# Substitutions in a minibinder against a bacterial RNA methyltransferase

The target is a bacterial RNA methyltransferase.

Target sequence: MAYNKELAEKVRNLLRNTDGLTEKQMFGGLAFMLNGNMACGVVGEELMVRVGPENYQDALAERYTRPMDYTGRPLKGMVYVEEDAVAADLDAWVSRGAEFAGSLPPK

Starting binder sequence: SPTKLDFILEEVRKVWDSYRKVGKINEEAFNEYKNFVIKELGINSEELQKTLQTVYDIIYFFAPEGDFEEFKMDVRKAFLKYPKVKEKALQ

This is the structural model for those sequences.
Amino acid sequence: MAYNKELAEKVRNLLRNTDGLTEKQMFGGLAFMLNGNMACGVVGEELMVRVGPENYQDALAERYTRPMDYTGRPLKGMVYVEEDAVAADLDAWVSRGAEFAGSLPPK
Amino acid sequence: SPTKLDFILEEVRKVWDSYRKVGKINEEAFNEYKNFVIKELGINSEELQKTLQTVYDIIYFFAPEGDFEEFKMDVRKAFLKYPKVKEKALQ
């Protein structure tokens, strides 16, 4: 399990007023869960972000993203957000994940 | 003829079905699945434990909305990641 703790703290602070926020070690990093649904997470210096199926192709068209293929095949609706995009747009990417996860029924 | 992986992939259906019935992961059922896999492969390495943790994460991620056949493909890939686990699974 390896993730940048300072980045995780920044993400935690961005989500601190979100109801139902929990954390879980998943997919080799630290995942932030909204009512049991993964929104985003931190692996190394990058984010994993659940944008969902409708927004997936748009997210992949952005610079510094790639499919999250943790198992060796892409997890549909999940992207890795690389360090340069994290540095530039952390709040926006975290908000995209929170928006999608918040749209799902609670677990 | 079927491989050990084929049996491992079908056995995970019990964990999947248990989760869908109750709406949360059944830890006892997953522990039984882990024991089945360890016995079937005849190993209990760090790599297998990482593989089993990946299977747990996939169940947790997919089960509310997922299709079992999609889930099974991800589990298959998880068992093919580490060479020693792959070698045993494909026997």

All structures and binding outcomes here come from computation, and none has been measured.

## 1. K77H

K77, on binder helix 4, lies against target R73. What happens when histidine replaces it?

Predicted affinity increases greatly, and this mutant becomes the template, the design on which further substitutions are made and judged. H77 touches target G72 and R73, while binder A78 and K81 gain hydrogen bonds to the backbone of the same loop. A compact, mostly neutral ring probably suits the arginine's surroundings better than a positive lysine does.

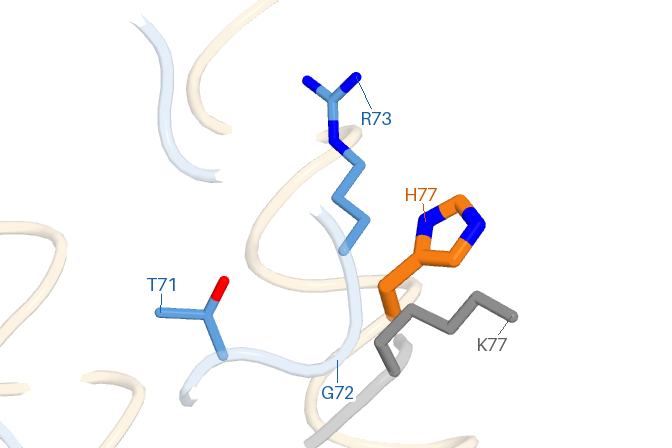
K77H beside target T71, G72 and R73, with the old side chain gray, the new one orange and target residues blue. The close-ups each come from a single predicted structure, whose polar contacts are dashed; the discussion ignores those that don't recur across predictions.

## 2. T54V

In the template, T54 on helix 3 touches target T71. How does valine, similar in shape but lacking the hydroxyl, compare?

Predicted binding is much weaker, so T54 stays. V54 contacts target Y70 and T71, but binder F61 loses its contact with target L75 and its backbone hydrogen bond to target R50. The helix may sit differently, though the contacts do not explain so large a drop.

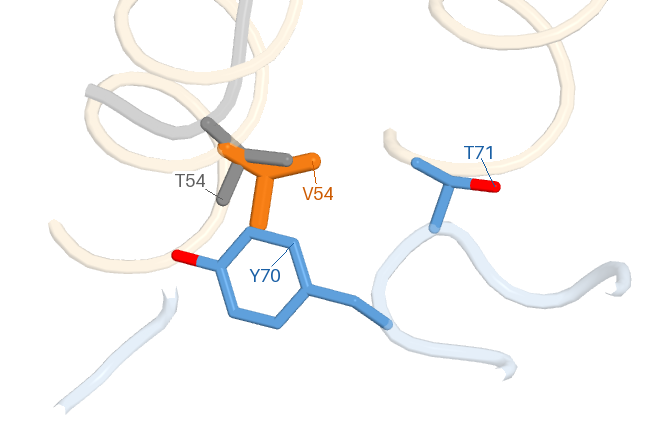
T54V with target Y70 and T71.

## 3. K81S

Binder K81, on helix 4, donates a hydrogen bond to the backbone of target Y70. What does serine do in its place?

Predicted affinity decreases, and the template keeps K81. The hydrogen bond disappears, and S81 only grazes target T71 and G72. Serine is probably too small to offer useful contact in exchange.

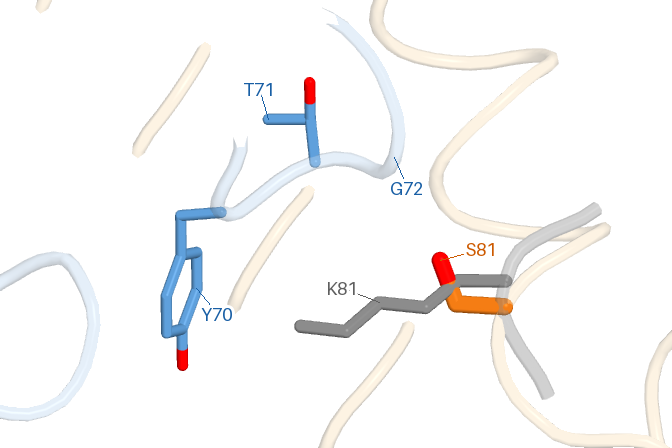
K81S near target Y70, T71 and G72.

## 4. I58L

I58, on binder helix 3, rests against target T71. Does switching to its isomer leucine matter?

Predicted binding is stronger, and I58L joins the template. L58 meets target F27 instead, and binder F62 gains contact with target L75. Leucine branches farther from the backbone, which may suit both the helix and the approach to the aromatic ring.

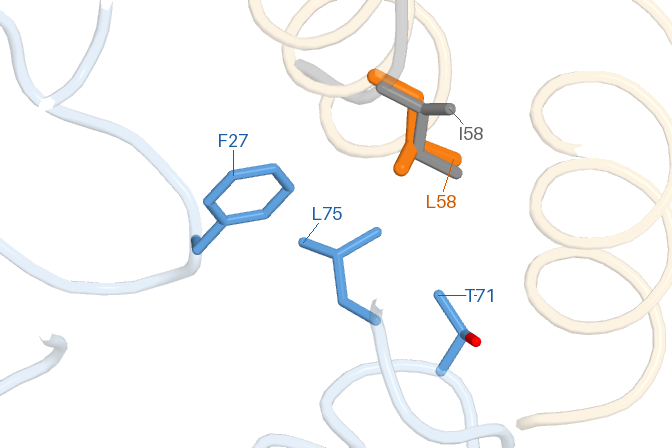
I58L among target F27, T71 and L75.

## 5. D57P

Binder D57, on helix 3, touches target M26 and F27 and hydrogen-bonds to the F27 backbone. How does a proline mutant fare?

By the model, it is far less likely to bind, and D57 remains. P57 still touches both residues but makes no hydrogen bond. That loss is a likely cause, and proline may also strain the helix.

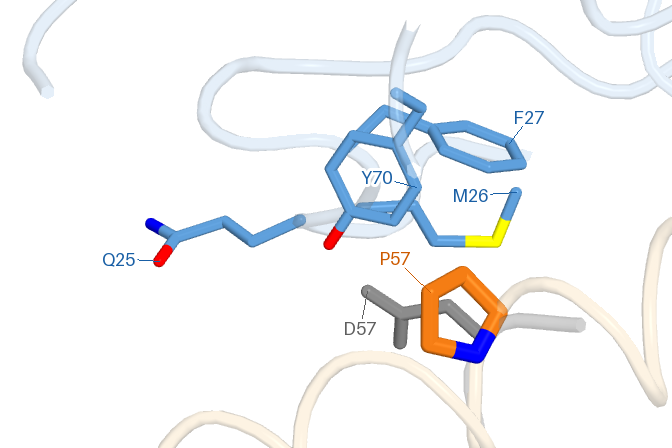
D57P with target Q25, M26, F27 and Y70.

## 6. F61R

F61, on binder helix 3, nestles among target F27, M38, R50, L75 and M78. What follows from putting arginine there?

Predicted affinity decreases sharply, so the template is unchanged. R61 hydrogen-bonds to the backbone of target K76 and, through its own backbone, to target R50, but the ring's contacts are gone. A positive charge probably fits poorly in this largely nonpolar pocket, especially so near the positive R50.

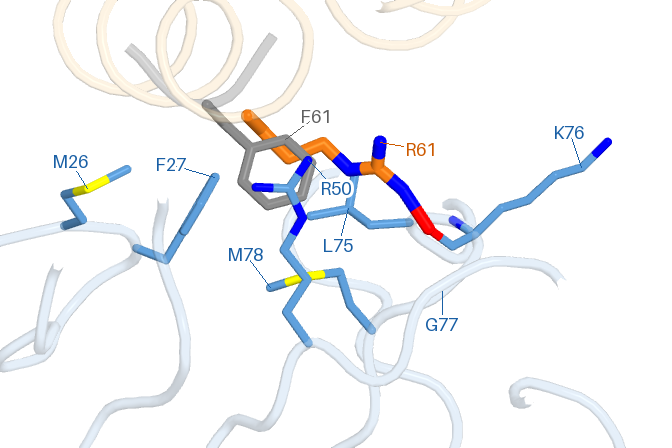
F61R amid target F27, R50, L75, K76 and M78.

## 7. T51V

Binder T51 sits on helix 3 with no lasting contact to the target. What is the effect of valine here?

Predicted binding is about the same, and the substitution is not carried forward. V51 does not engage the target either, which probably explains why the hydroxyl matters so little.

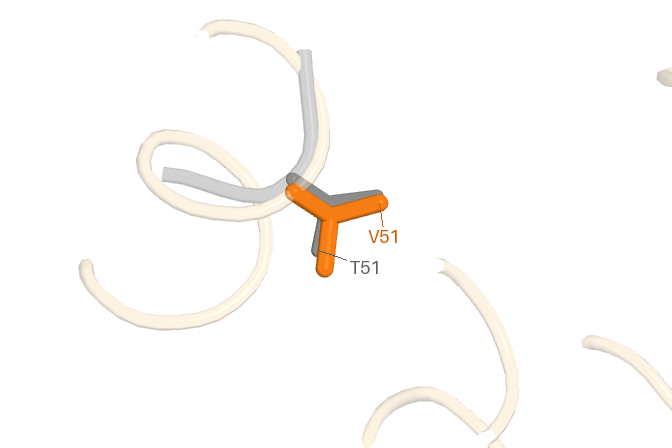
T51V, with no target residue close enough to show.

## 8. H77D

In the current template, H77 lies against target T71 and R73. How does negatively charged aspartate compare?

Predicted binding is far weaker, and H77 is retained. D77 keeps those contacts and adds a salt bridge to R73, but binder F61 and F62 both lose target L75, and F61 also loses target M38. The charge pair apparently cannot replace the fit of the histidine ring.

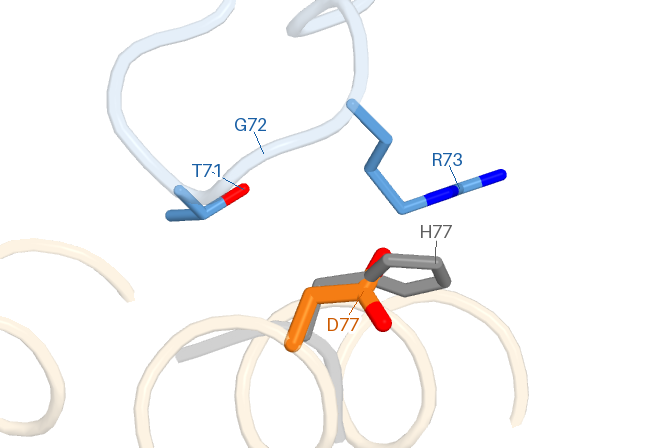
H77D beside target T71, G72 and R73.

## 9. D57F

Binder D57 holds the backbone of target F27 by a hydrogen bond while touching target M26 and F27. What if it becomes phenylalanine?

Predicted affinity decreases steeply, leaving the template as it is. F57 touches only M26, and binder L58 loses its contact with target F27. As with proline, the hydrogen bond is missing, which suggests that this spot needs a small acceptor despite its nonpolar neighbors.

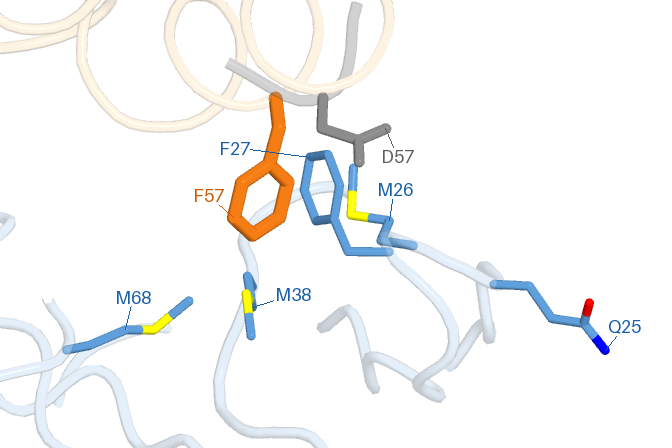
D57F with target M26, F27, M38 and M68.

## 10. M73W

M73, on binder helix 4, leans on target R73. How does the larger tryptophan perform?

The model makes this mutant less likely to bind, so M73 stays. W73 still touches target R73, and no other contact changes. The contacts give no explanation, though flexible methionine may fit more easily than a rigid ring system.

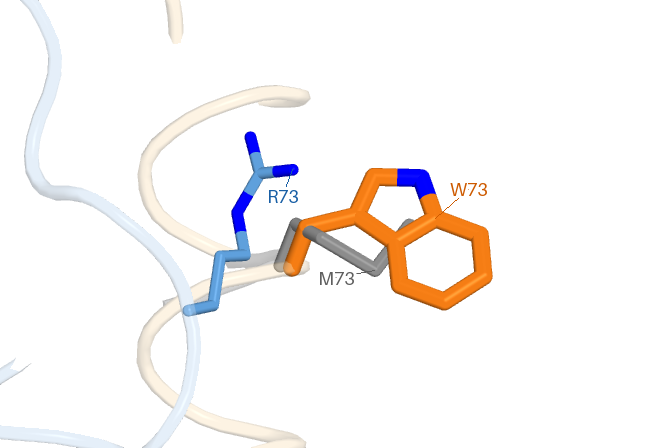
M73W next to target R73.

## 11. Q49E

Binder Q49, on helix 3, has no consistent partner on the target. Does the negative charge of glutamate make a difference?

Predicted affinity is essentially unchanged, and the template keeps Q49. E49 finds no partner either, so its charge is probably too remote to count.

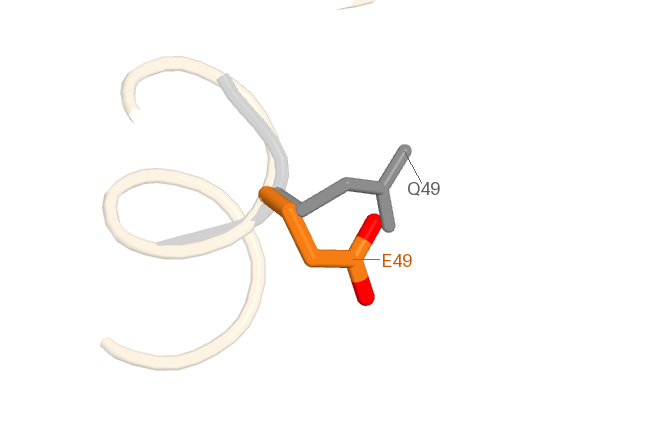
Q49E, with no target residue within drawing range.

## 12. H77K

Binder H77 contacts target T71 and R73. What happens if the starting lysine returns, now alongside binder L58?

Predicted binding is much weaker, and histidine stays. K77 touches the same target residues, but binder K81 loses its hydrogen bond to target Y70, and binder F61 loses target M38. Since both lysine and aspartate fall well short, histidine's shape and near neutrality seem to be what suits this site.

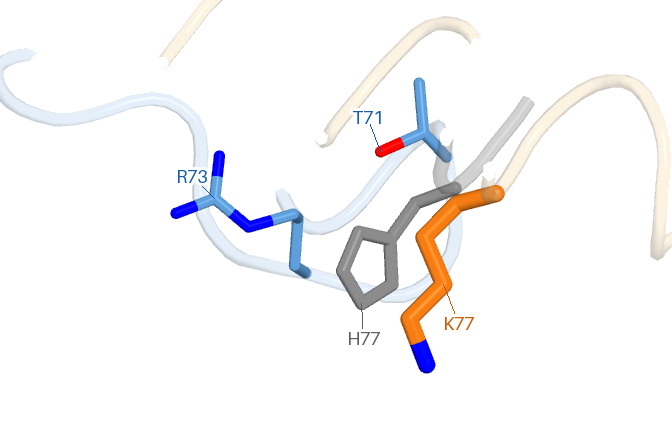
H77K beside target T71 and R73.

## 13. Y60I

Y60, on binder helix 3, spans target K24, M26 and M33, and its backbone hydrogen-bonds to target K107. What comes of changing it to isoleucine?

Predicted affinity increases, and this mutant becomes the template. I60 gives up M33 but keeps the other contacts, including the hydrogen bond. No new contact accounts for the gain; a smaller aliphatic side chain may simply fit more comfortably.

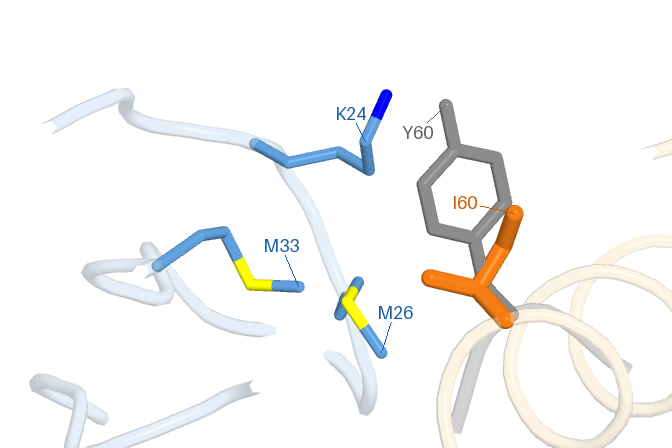
Y60I with target K24, M26 and M33.

## 14. F61I

Binder F61 occupies the pocket formed by target F27, M38, R50, L75 and M78. How does isoleucine, also nonpolar, do there?

Predicted binding is weaker, so F61 remains. I61 touches target M26, F27 and M38 and makes a backbone hydrogen bond to R50, but no longer reaches L75 or M78. It probably has suitable chemistry but too little size to fill the pocket.

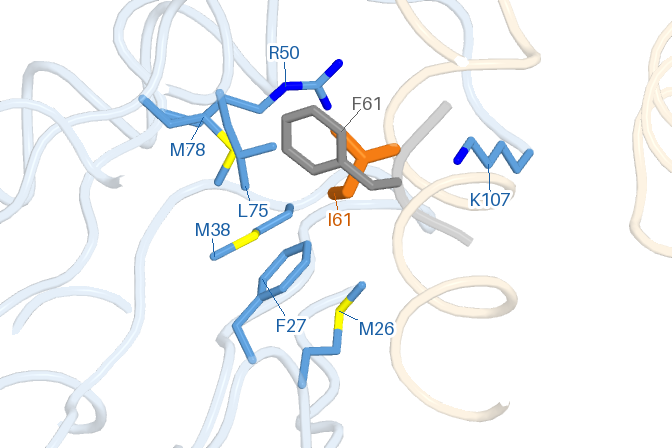
F61I amid target M26, F27, M38, R50, L75 and M78.

## 15. E70A

E70, on binder helix 4, forms a salt bridge with target R73. What is the result of substituting alanine?

This mutant is less likely to bind, by the model, and E70 is kept. A70 has no steady hold on the target, and binder H77 loses contact with target T71. The salt bridge appears to contribute even though binder D74 also pairs with R73.

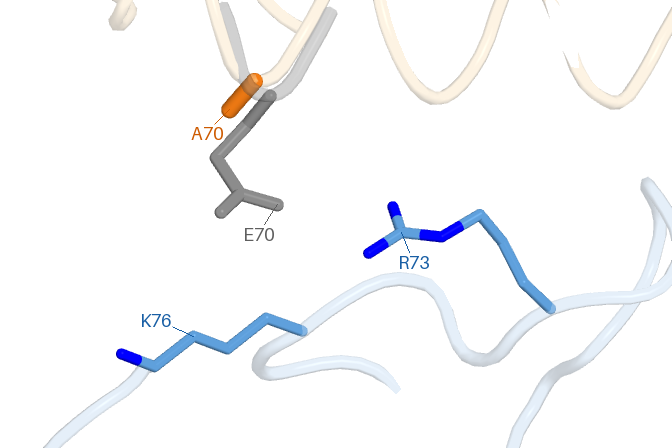
E70A near target R73 and K76.

## 16. F62W

Binder F62, at the end of helix 3, touches target L75. How does tryptophan compare?

Predicted affinity holds roughly level, and the template retains F62. W62 also touches L75, while binder H77 loses contact with target T71. Either aromatic side chain seems able to cover the leucine, with no benefit from extra bulk.

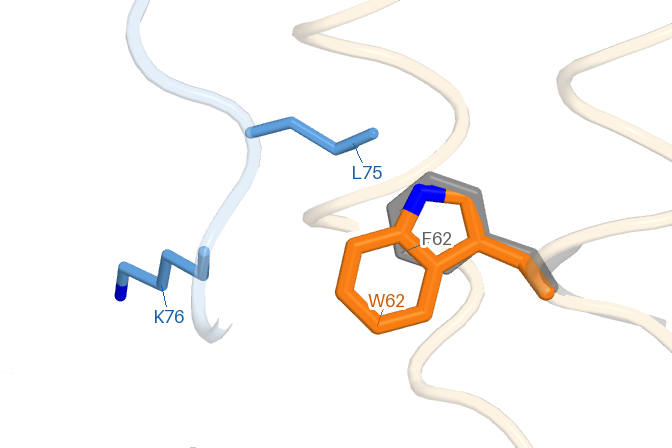
F62W beside target L75 and K76.

## 17. K81V

Binder K81 hydrogen-bonds to the backbone of target Y70. What happens with valine at this position?

Predicted binding is about as strong as before, and K81 stays. V81 loses the hydrogen bond but settles against target T71. That contact may compensate in a way that serine's glancing touch, on an earlier template, does not.

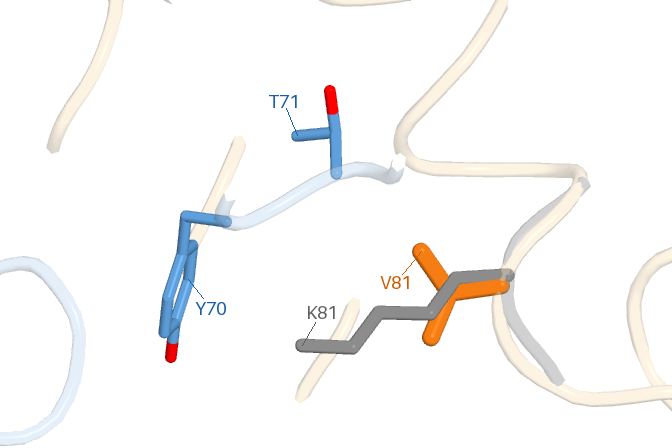
K81V with target Y70 and T71.

## What the target wants from a binder

The best design overall carries K77H, I58L and Y60I. Its predicted binding is far stronger than that of the starting design, and its interface is modelled with confidence.

Final binder sequence: SPTKLDFILEEVRKVWDSYRKVGKINEEAFNEYKNFVIKELGINSEELQKTLQTVYDLIIFFAPEGDFEEFKMDVRHAFLKYPKVKEKALQ

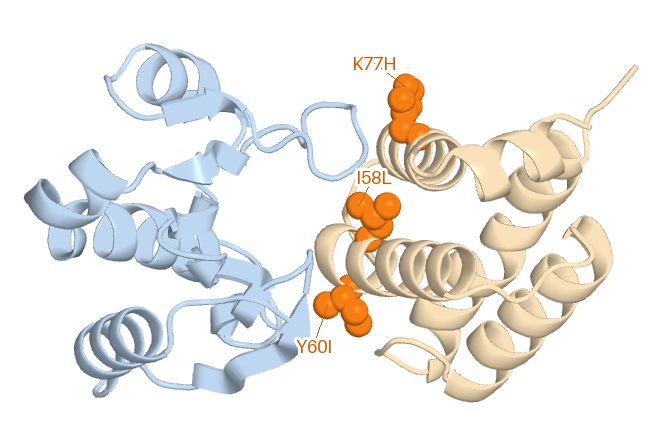
The whole final complex, with the target pale blue, the binder pale orange and the side chains that differ from the start as orange spheres.

On binder helix 3, the predictions favor a mostly nonpolar face with a polar anchor. Phenylalanine at 61 fills the pocket around target F27, M38, L75 and M78, and aspartate at 57 hydrogen-bonds to the target F27 backbone. Leucine is preferred to isoleucine at 58, isoleucine to tyrosine at 60, and threonine strongly to valine at 54. Position 62 accepts phenylalanine or tryptophan.

On binder helix 4, they favor surrounding target R73 with histidine at 77, methionine at 73 and glutamate at 70. Binder D74 also pairs with that arginine, but its contribution is untested. Position 81 accepts lysine or valine, each of which reaches the same target loop.

The predictions argue against charged side chains at binder position 77, arginine or a smaller side chain at 61, losing the hydrogen bond at 57 or the salt bridge at 70, tryptophan at 73 and serine at 81. They also disfavor gaining a polar bond at the expense of the nonpolar contacts around binder F61.